The target is a fluoroacetyl-CoA thioesterase from Planctomycetaceae, an enzyme that hydrolyses fluoroacetyl-CoA; the stretch used here may be one domain of it. The binder is a nanobody, and both chains are numbered sequentially from their first residue.

Target sequence: MQDQQPRIGAQHSISFQVESSQAITFSQEAEISVLSTPSLIWFLEQAALQFLQPWLDEKSISVGTHVDVEHLAPTPVGATVNCTAQLIFHDGPVYRFKVEAYAGDEKIAKGLHSRRIIQTSQLVRRLQALETKSRK

Starting nanobody: QVQLVESGGGLVQPRGSLRLSCAASGFTSPIQFMSWYRQAPGKEREMVSTISMEGNSINYSDSVKGRFTISRDNAKNTVYLHMNSLKPEDTAVYYCNAYDGLRNPWGQGTQVTVSS

A model of the two together, with the target as the first chain:
């Protein structure tokens, strides 16, 4: 019988080059800028998000529900970073990943990330309900 | 209505080249990334390449690195897959996918057949 789900242990990787918009500056005079933790986390999430894409129908998305990431080393603007998400657990709509990032051979991040598959219509209805409450 | 339309598939000789296009329309939110996937008969759909809207994040599967190039034209909301050095194992239906933070549409696919 054909497997309709991704396998535990399967991986997906993406790479990106660090740009100034993704950096934090320590010195205006010395122009020292490095990859920010929020941007690094964004790309780690993208690796997991993209892992799930081929398993989703058009009316479904995944949303992040948990992030626990250590940012281990600074990375300068212009460097290339590789982010990997490996599926380690899944139960129903919930998927949990081991995530890692490398600049060359140097591990610059490690952690865990969980995503939940939801129907797009459910999210839209939820947001509309929240908008109505906030106007009161 | 959100829509992705692939084009450019066809029959090609080994070591030949093709350019696939995927035109996106109907998006009201900025597209975050667009991807190419492919599916050969009897196989699972597999990632071929992904490009972010900024162009600073590009990814290729190992089987196509060095032979395929993904690019985009933001003015036309279109991505391209430039396929060079084609092999019989590249024969598949190629699908475009896009993600705008809320929607995950797929195109209907375009057939690429590498003969012999």
């Amino acid at each position: 019988m054909q497997d309709q789900q991704p396998r535990i242990g399967a991986q997906h990787s993406i790479s990106f080059q660090v740009e100034s918009s993704q950096a934090i500056t320590f010195s205006q005079e010395a122009e020292i800028s490095v990859l920010s933790t929020p941007s690094l986390i964004w790309f780690l999430e993208q690796a997991a998000l993209q892992f799930l894409q081929p398993w989703l129908d058009e009316k479904s998305i995944s949303v992040g529900t948990h992030v626990d990431v250590e940012h281990l080393a600074p990375t300068p603007v212009g460097a290339t970073v590789n982010c990997t998400a490996q599926l380690i657990f899944h139960d129903g709509p919930v998927y949990r990943f081991k995530v890692e990032a490398y600049a060359g051979d140097e591990k610059i991040a490690k952690g865990l990330h969980s995503r939940r598959i939801i129907q797009t219509s459910q999210l839209v209805r939820r947001l509309q309900a929240l908008e109505t409450k906030s106007r009161k | 209505q959100v829509q992705l339309v692939e084009s450019g598939g066809g029959l090609v000789q080994p070591r030949g080249s093709l350019r696939l296009s995927c035109a996106a329309s109907g998006f009201t939110s900025p597209i975050q990334f667009m991807s190419w996937y492919r599916q050969a008969p009897g196989k699972e759909r597999e990632m071929v390449s992904t490009i972010s809207m900024e162009g600073n994040s590009i990814n290729y599967s190992d089987s196509v690195k060095g032979r395929f190039t993904i690019s985009r034209d933001n003015a036309k909301n279109t991505v391209y897959l430039h396929m060079n050095s084609l092999k019989p194992e590249d024969t598949a239906v190629y699908y475009c996918n896009a993600y705008d933070g809320l929607r995950n549409p797929w195109g209907q696919g375009t057939q690429v057949t590498v003969s012999s």

The site mixes greasy and polar surface. One helix presents W42, F43, Q46, L49, Q50, Q53 and P54, and a second helical stretch adds T120, L123 and V124. Beside them lie a strand with H12, I14, S15 and F16, another with S60 and I61, and a loop carrying E19 and Q22. In the starting model, the binder's F33 lies against L49, Q50 and Q53, its Y99 covers L49 and I61, and its L102 reaches T120 and V124.

All structures and binding outcomes here are computed, not measured in a laboratory.

## Q32M with N56S

What happens when CDR1 takes the swap Q32M and CDR2 takes N56S?

Prediction: binding is weaker, and the start remains the current lead. Q32 makes only slight contact with the target's Q46, but N56 hydrogen-bonds to Q17 and rests against E19. With both swaps in place, the model no longer settles on a reliable pose. Serine's shorter side chain may hold this polar edge less well, though the pair can't be separated.

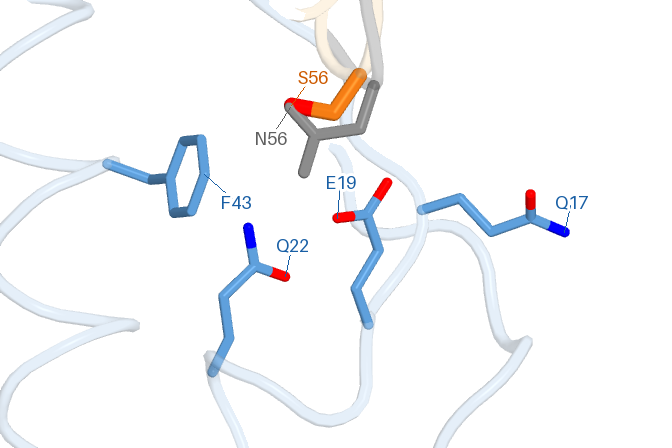
Close-up of N56S near the target's Q17, E19, Q22 and F43, with the old side chain in gray, the new one in orange and target residues in blue. In every panel, a dashed line is a polar contact in that particular model; a bond that most other predictions lack is treated as absent in the text.

## G101N

Can a polar side chain at CDR3 position 101 find a partner on the target?

Prediction: the modelled interface holds steady, so the current lead stays as it was. G101 only grazes I61, and N101 does the same. The neighbouring L102 loses its contact with T120, yet the overall result hardly moves. Asparagine brings polarity, but here it finds nothing polar to pair with.

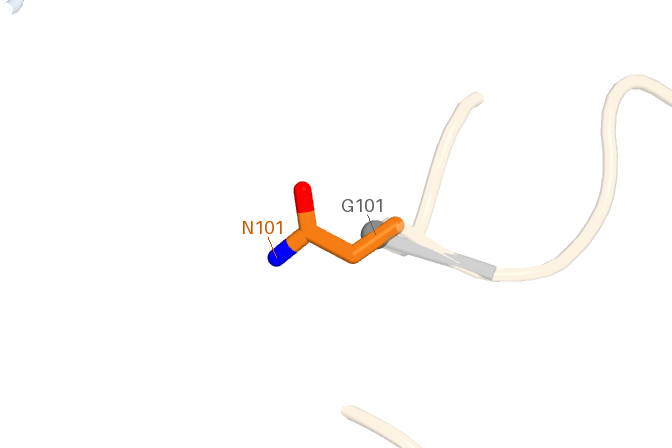
Close-up of G101N in CDR3, where no target residue is close enough to be drawn.

## N59F with L102R

How does the interface respond to an aromatic at CDR2 position 59 and a positive charge at CDR3 position 102?

Prediction: the modelled interface deteriorates badly, and neither swap is kept. In the lead, N59 touches I14, while L102 lies on T120 and V124 and its backbone hydrogen-bonds to T120. The variant has no dependable pose. A charged arginine is probably a poor replacement for leucine beside V124, but the bulk of F59 may matter too.

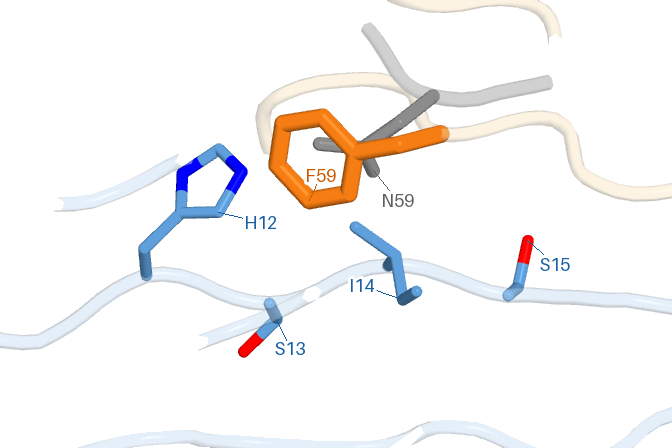
Close-up of N59F near the target's H12, S13, I14 and S15.

## P30K

Does a lysine at CDR1 position 30 change anything?

Prediction: binding is essentially unchanged, and the current lead keeps its proline. Neither P30 nor K30 makes a steady contact with the target. The likely reason is simply distance: a charge with no close partner has little to act on.

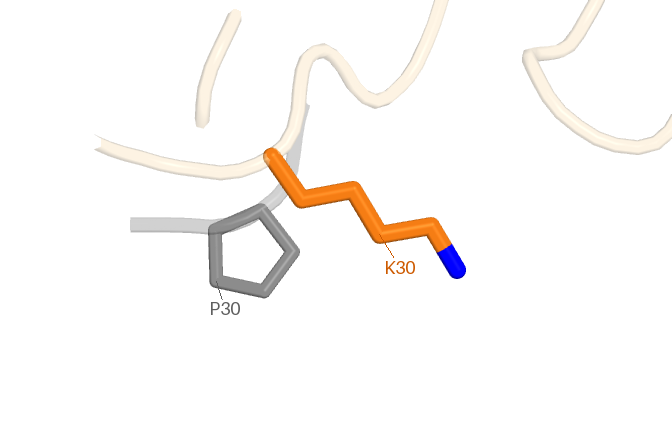
Close-up of P30K in CDR1, where no target residue is close enough to be drawn.

## Y99N

What if CDR3 gives up the large aromatic Y99 for a small, polar asparagine?

Prediction: binding is stronger, and Y99N is carried forward in a new current lead. Y99 covers L49 and I61; N99 only brushes Q46 and L49. Elsewhere, F33 gains W42 but loses Q50, and E54 and N56 each gain a hydrogen bond to Q22. L102 loses T120, and W106 loses P54. One inference is that a smaller side chain lets the surrounding loops settle better, since the direct contact at 99 actually shrinks.

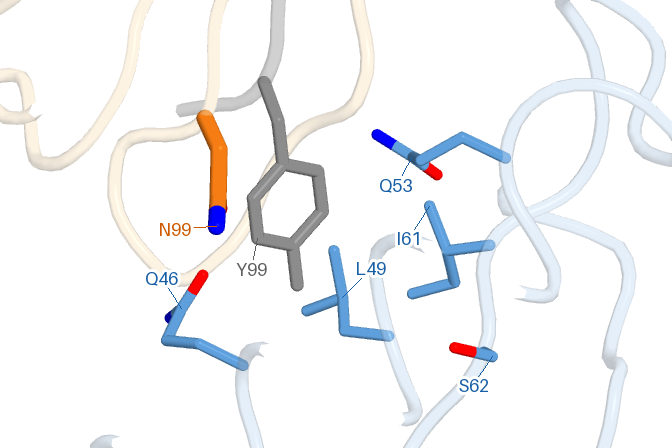
Close-up of Y99N near the target's Q46, L49, Q53, I61 and S62.

## G101N, now beside N99

Does the earlier G101N swap behave differently now that its neighbour is N99?

Prediction: the modelled interface again stays level, and G101 is retained. This time the contacts do change. G101 has no steady partner, whereas N101 hydrogen-bonds to Q46, and W106 regains P54. Polar asparagine suits polar Q46, yet the extra bond brings no clear predicted gain.

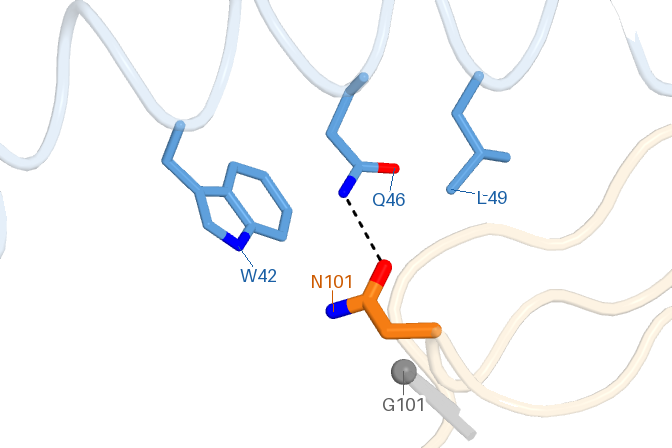
Close-up of G101N near the target's W42, Q46 and L49.

## N59I with R103Y

What do a greasy isoleucine at CDR2 position 59 and a tyrosine at CDR3 position 103 do together?

Prediction: the modelled interface improves, and both swaps join the current lead. N59 touches I14 and hydrogen-bonds to the backbone of S15. I59 gives up that bond but nestles among I14, W42, F43 and Q46. R103 has no steady contact, while Y103 rests on T120. The whole pose shifts as well, with F33 returning to L49 and Y37 bonding to Q50. Isoleucine plausibly suits this mostly hydrophobic patch, but the credit belongs to the pair.

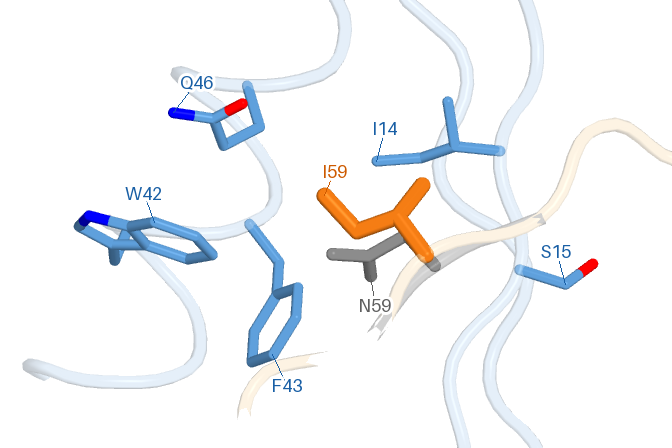
Close-up of N59I near the target's I14, S15, W42, F43 and Q46, with the old binder laid onto the new pose.

## M53F with Y103Q

Can CDR2 take M53F while CDR3 exchanges its new tyrosine through Y103Q?

Prediction: binding is far weaker, and the lead keeps M53 and Y103. Position 53 has no steady target contact before or after. Y103 lies on T120, but Q103 only skims it, and L102 loses L123. Glutamine lacks tyrosine's aromatic ring, which may explain the thinner contact, although M53F can't be ruled out as a contributor.

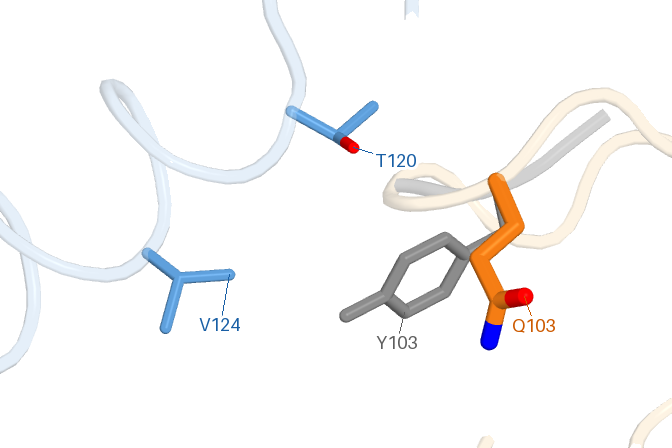
Close-up of Y103Q near the target's T120 and V124.

## G55N with I58K

What follows when CDR2 becomes more polar at two positions, through G55N and I58K?

Prediction: the modelled interface improves, and both swaps are carried forward. G55 has no steady contact; N55 just reaches S21. I58 and K58 alike make only faint contact with S15, F16 and F43. Nearby, S52 gains W42, while N56 loses a backbone hydrogen bond to Q22. These small changes don't really explain the gain, and the two swaps can't be told apart.

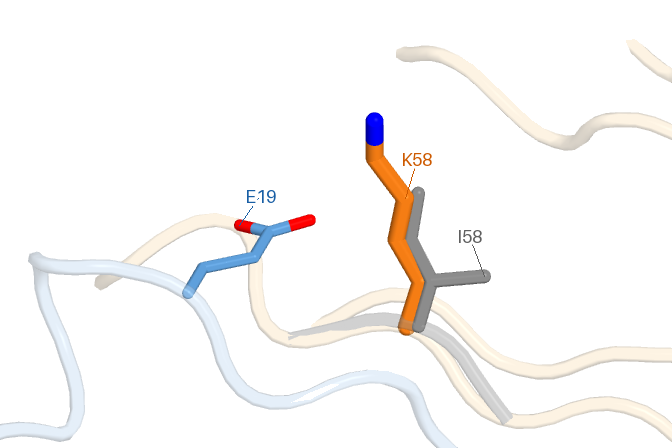
Close-up of I58K near the target's E19.

## F33Y with I59L

Do two conservative changes, F33Y in CDR1 and I59L in CDR2, preserve the fit?

Prediction: binding is weaker, so F33 and I59 stay. The listed contacts are identical: position 33 still lies on L49, and position 59 still meets I14, W42, F43 and Q46. The contacts therefore offer no explanation. A possible one is that tyrosine's added hydroxyl is unwelcome beside greasy L49, but I59L may share the blame.

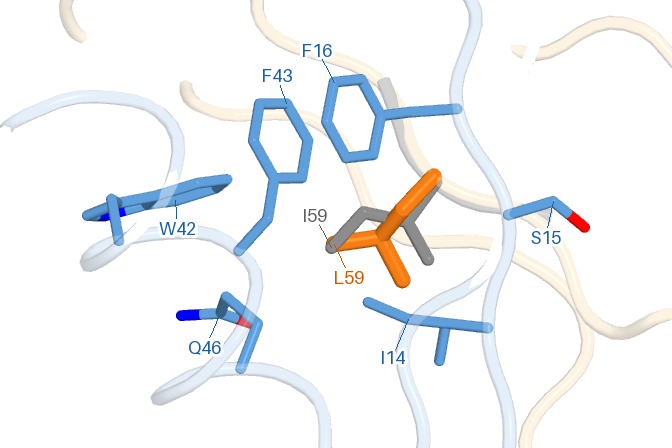
Close-up of I59L near the target's I14, S15, F16, W42, F43 and Q46.

## L102F

Would a larger hydrophobic side chain at CDR3 position 102 fill the site better?

Prediction: the modelled interface deteriorates, and L102 is retained. L102 sits against L123 and V124. F102 keeps V124, trades L123 for L127, and gains a backbone hydrogen bond to T120. N97 and W106 pick up hydrogen bonds too, to Q53 and E58. More contacts do not help here; perhaps phenylalanine is too large for the space leucine occupies.

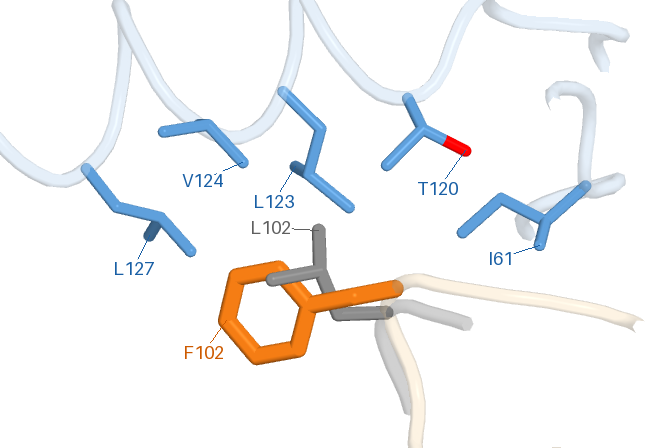
Close-up of L102F near the target's I61, T120, L123, V124 and L127.

## F33Y with N104Q

What if F33Y returns alongside a longer amide at CDR3 position 104?

Prediction: binding is far weaker, and the lead is unchanged. Y33 still touches L49. N104 hydrogen-bonds to the backbone of S60; Q104 keeps that bond, adds one to Q53 and leans on I61. N97 and W106 gain contacts as well. The tally looks richer, so it doesn't account for the drop. Glutamine's extra length may strain the fit, but the pair leaves this open.

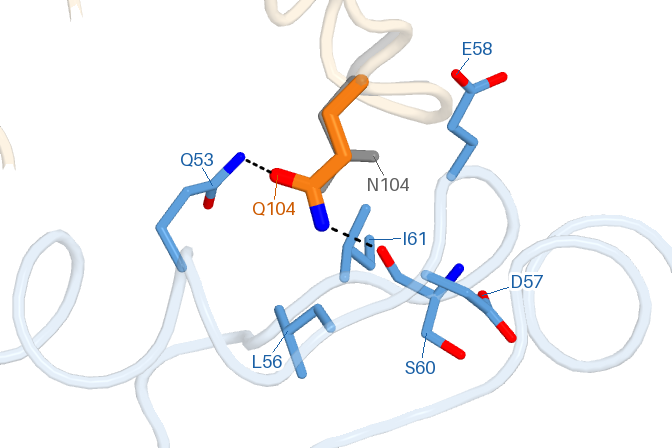
Close-up of N104Q near the target's Q53, L56, D57, E58, S60 and I61.

## F33M

Can flexible methionine stand in for the aromatic ring at CDR1 position 33?

Prediction: the modelled interface deteriorates sharply, and F33 stays. F33 rests on L49, while M33 touches both L49 and Q46. N97 gains a hydrogen bond to Q53, and L102 gains contacts with T120. As the only swap here, F33M owns the loss. The likely lesson is that being hydrophobic isn't enough, and that the flat, rigid ring matters.

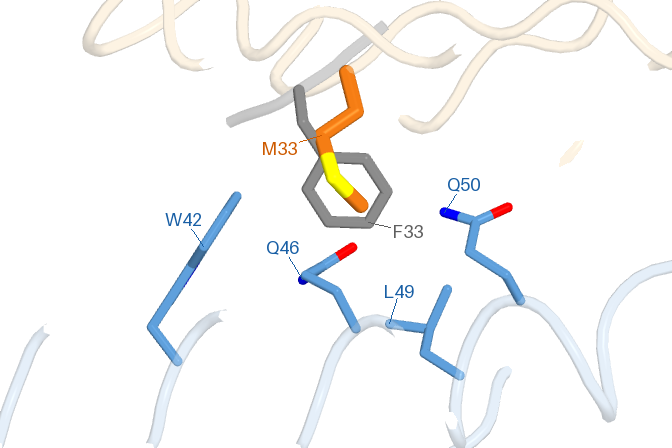
Close-up of F33M near the target's W42, Q46, L49 and Q50.

## N104L

Could position 104 in CDR3 work as a greasy contact instead of a polar one?

Prediction: binding is much weaker, and N104 is kept. N104's side chain hydrogen-bonds to the backbone of S60. L104 cannot make that bond and lies on Q53 and I61 instead, while N97 gains a hydrogen bond to Q53. Losing a polar partner for S60 is the probable cause, and this swap stands alone.

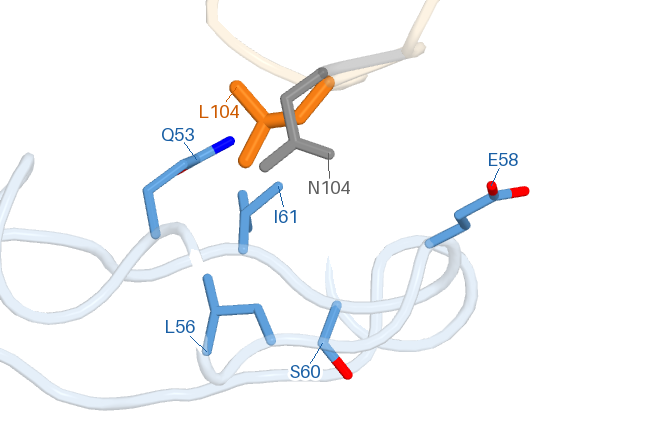
Close-up of N104L near the target's Q53, L56, E58, S60 and I61.

## I59D with L102G

What happens if I59 becomes a charged aspartate and L102 loses its side chain altogether?

Prediction: the modelled interface deteriorates severely, and neither swap is kept. I59 sits among I14, W42, F43 and Q46, and L102 covers L123 and V124. The variant yields no trustworthy pose. Both swaps remove hydrophobic side chains from hydrophobic surroundings, which probably costs the fit at both ends, though their shares are unknown.

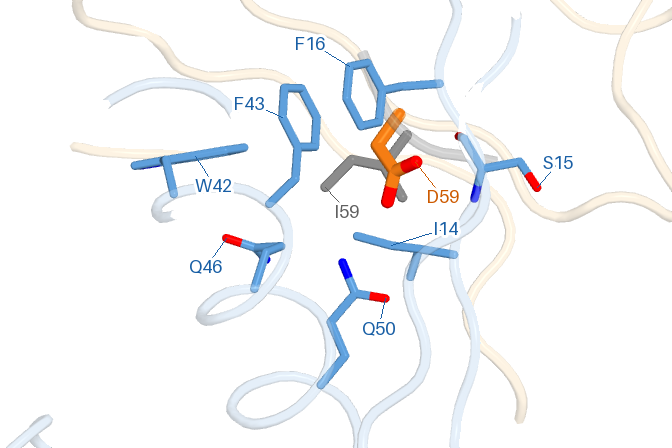
Close-up of I59D near the target's I14, S15, F16, W42, F43, Q46 and Q50.

## N55S with S57L

Can CDR2 trade its polar S57 for leucine while N55 shrinks to serine?

Prediction: binding is weaker, and the lead keeps N55 and S57. S57 hydrogen-bonds to Q22 and touches W42 and F43. L57 still reaches all three residues but can't form the bond. S55 loses the faint contact with S21, and framework residues Y37 and M47 lose P54 and H12. The missing hydrogen bond is a plausible cause, with N55S as a possible partner in it.

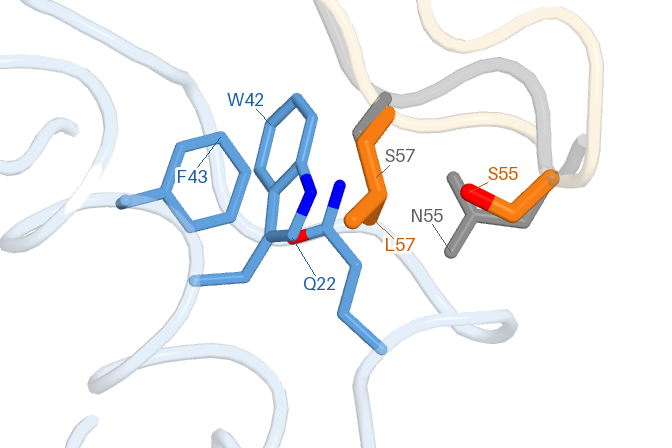
Close-up of S57L and N55S near the target's Q22, W42 and F43.

## N56R with N97A

Does a positive charge at CDR2 position 56 help near E19, with N97 in CDR3 cut back to alanine?

Prediction: the modelled interface deteriorates greatly, and both asparagines stay. N56 only skims E19, and R56 does no more, despite the opposite charges. N97 touches Q53 lightly; A97 has no steady contact. L102 gains a backbone hydrogen bond to T120. These modest changes don't explain so large a loss.

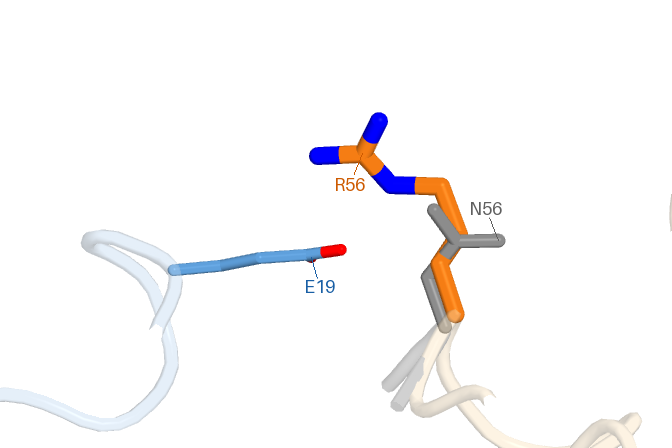
Close-up of N56R near the target's E19.

## The final design

The last current lead is the overall best, carrying Y99N, N59I, R103Y, G55N and I58K. Its predicted binding is far stronger than the start's, and its modelled pose is confident.

Final nanobody: QVQLVESGGGLVQPRGSLRLSCAASGFTSPIQFMSWYRQAPGKEREMVSTISMENNSKIYSDSVKGRFTISRDNAKNTVYLHMNSLKPEDTAVYYCNANDGLYNPWGQGTQVTVSS

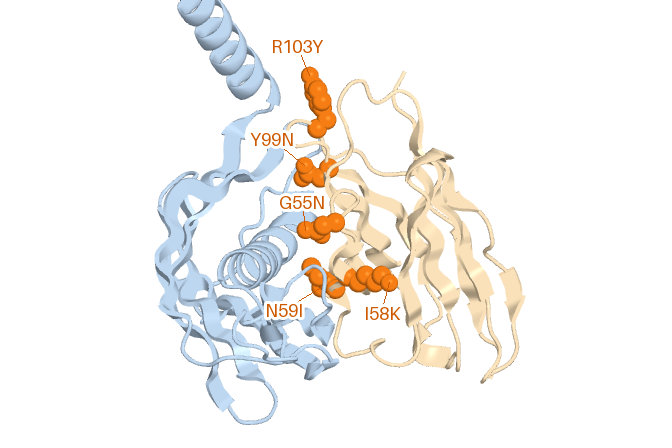
The whole final complex, with the target in pale blue, the binder in pale orange and the side chains that differ from the start as orange spheres.

## What this target wants from a binder

The predictions favor a hydrophobic core with polar contacts around it. At position 33, keep phenylalanine against L49: methionine alone is far worse, and tyrosine appears only in losing pairs. At 59, isoleucine suits the patch of I14, W42, F43 and Q46, though every swap there came with a partner. At 102, leucine fits L123 and V124; phenylalanine alone is worse, and arginine and glycine fail in pairs.

Position 104 needs asparagine's polar side chain for the S60 backbone, since leucine alone is far worse and glutamine does no better in its pair. Serine at 57 pairs with Q22, and tyrosine at 103 covers T120, both supported only by paired swaps. At 99, small and polar asparagine beats tyrosine on its own.

Avoid charge in the greasy patches, and avoid extra bulk where leucine already fits. Positions 30 and 101 look tolerant. Above all, don't just count contacts: several variants gain them and are still predicted to bind less well.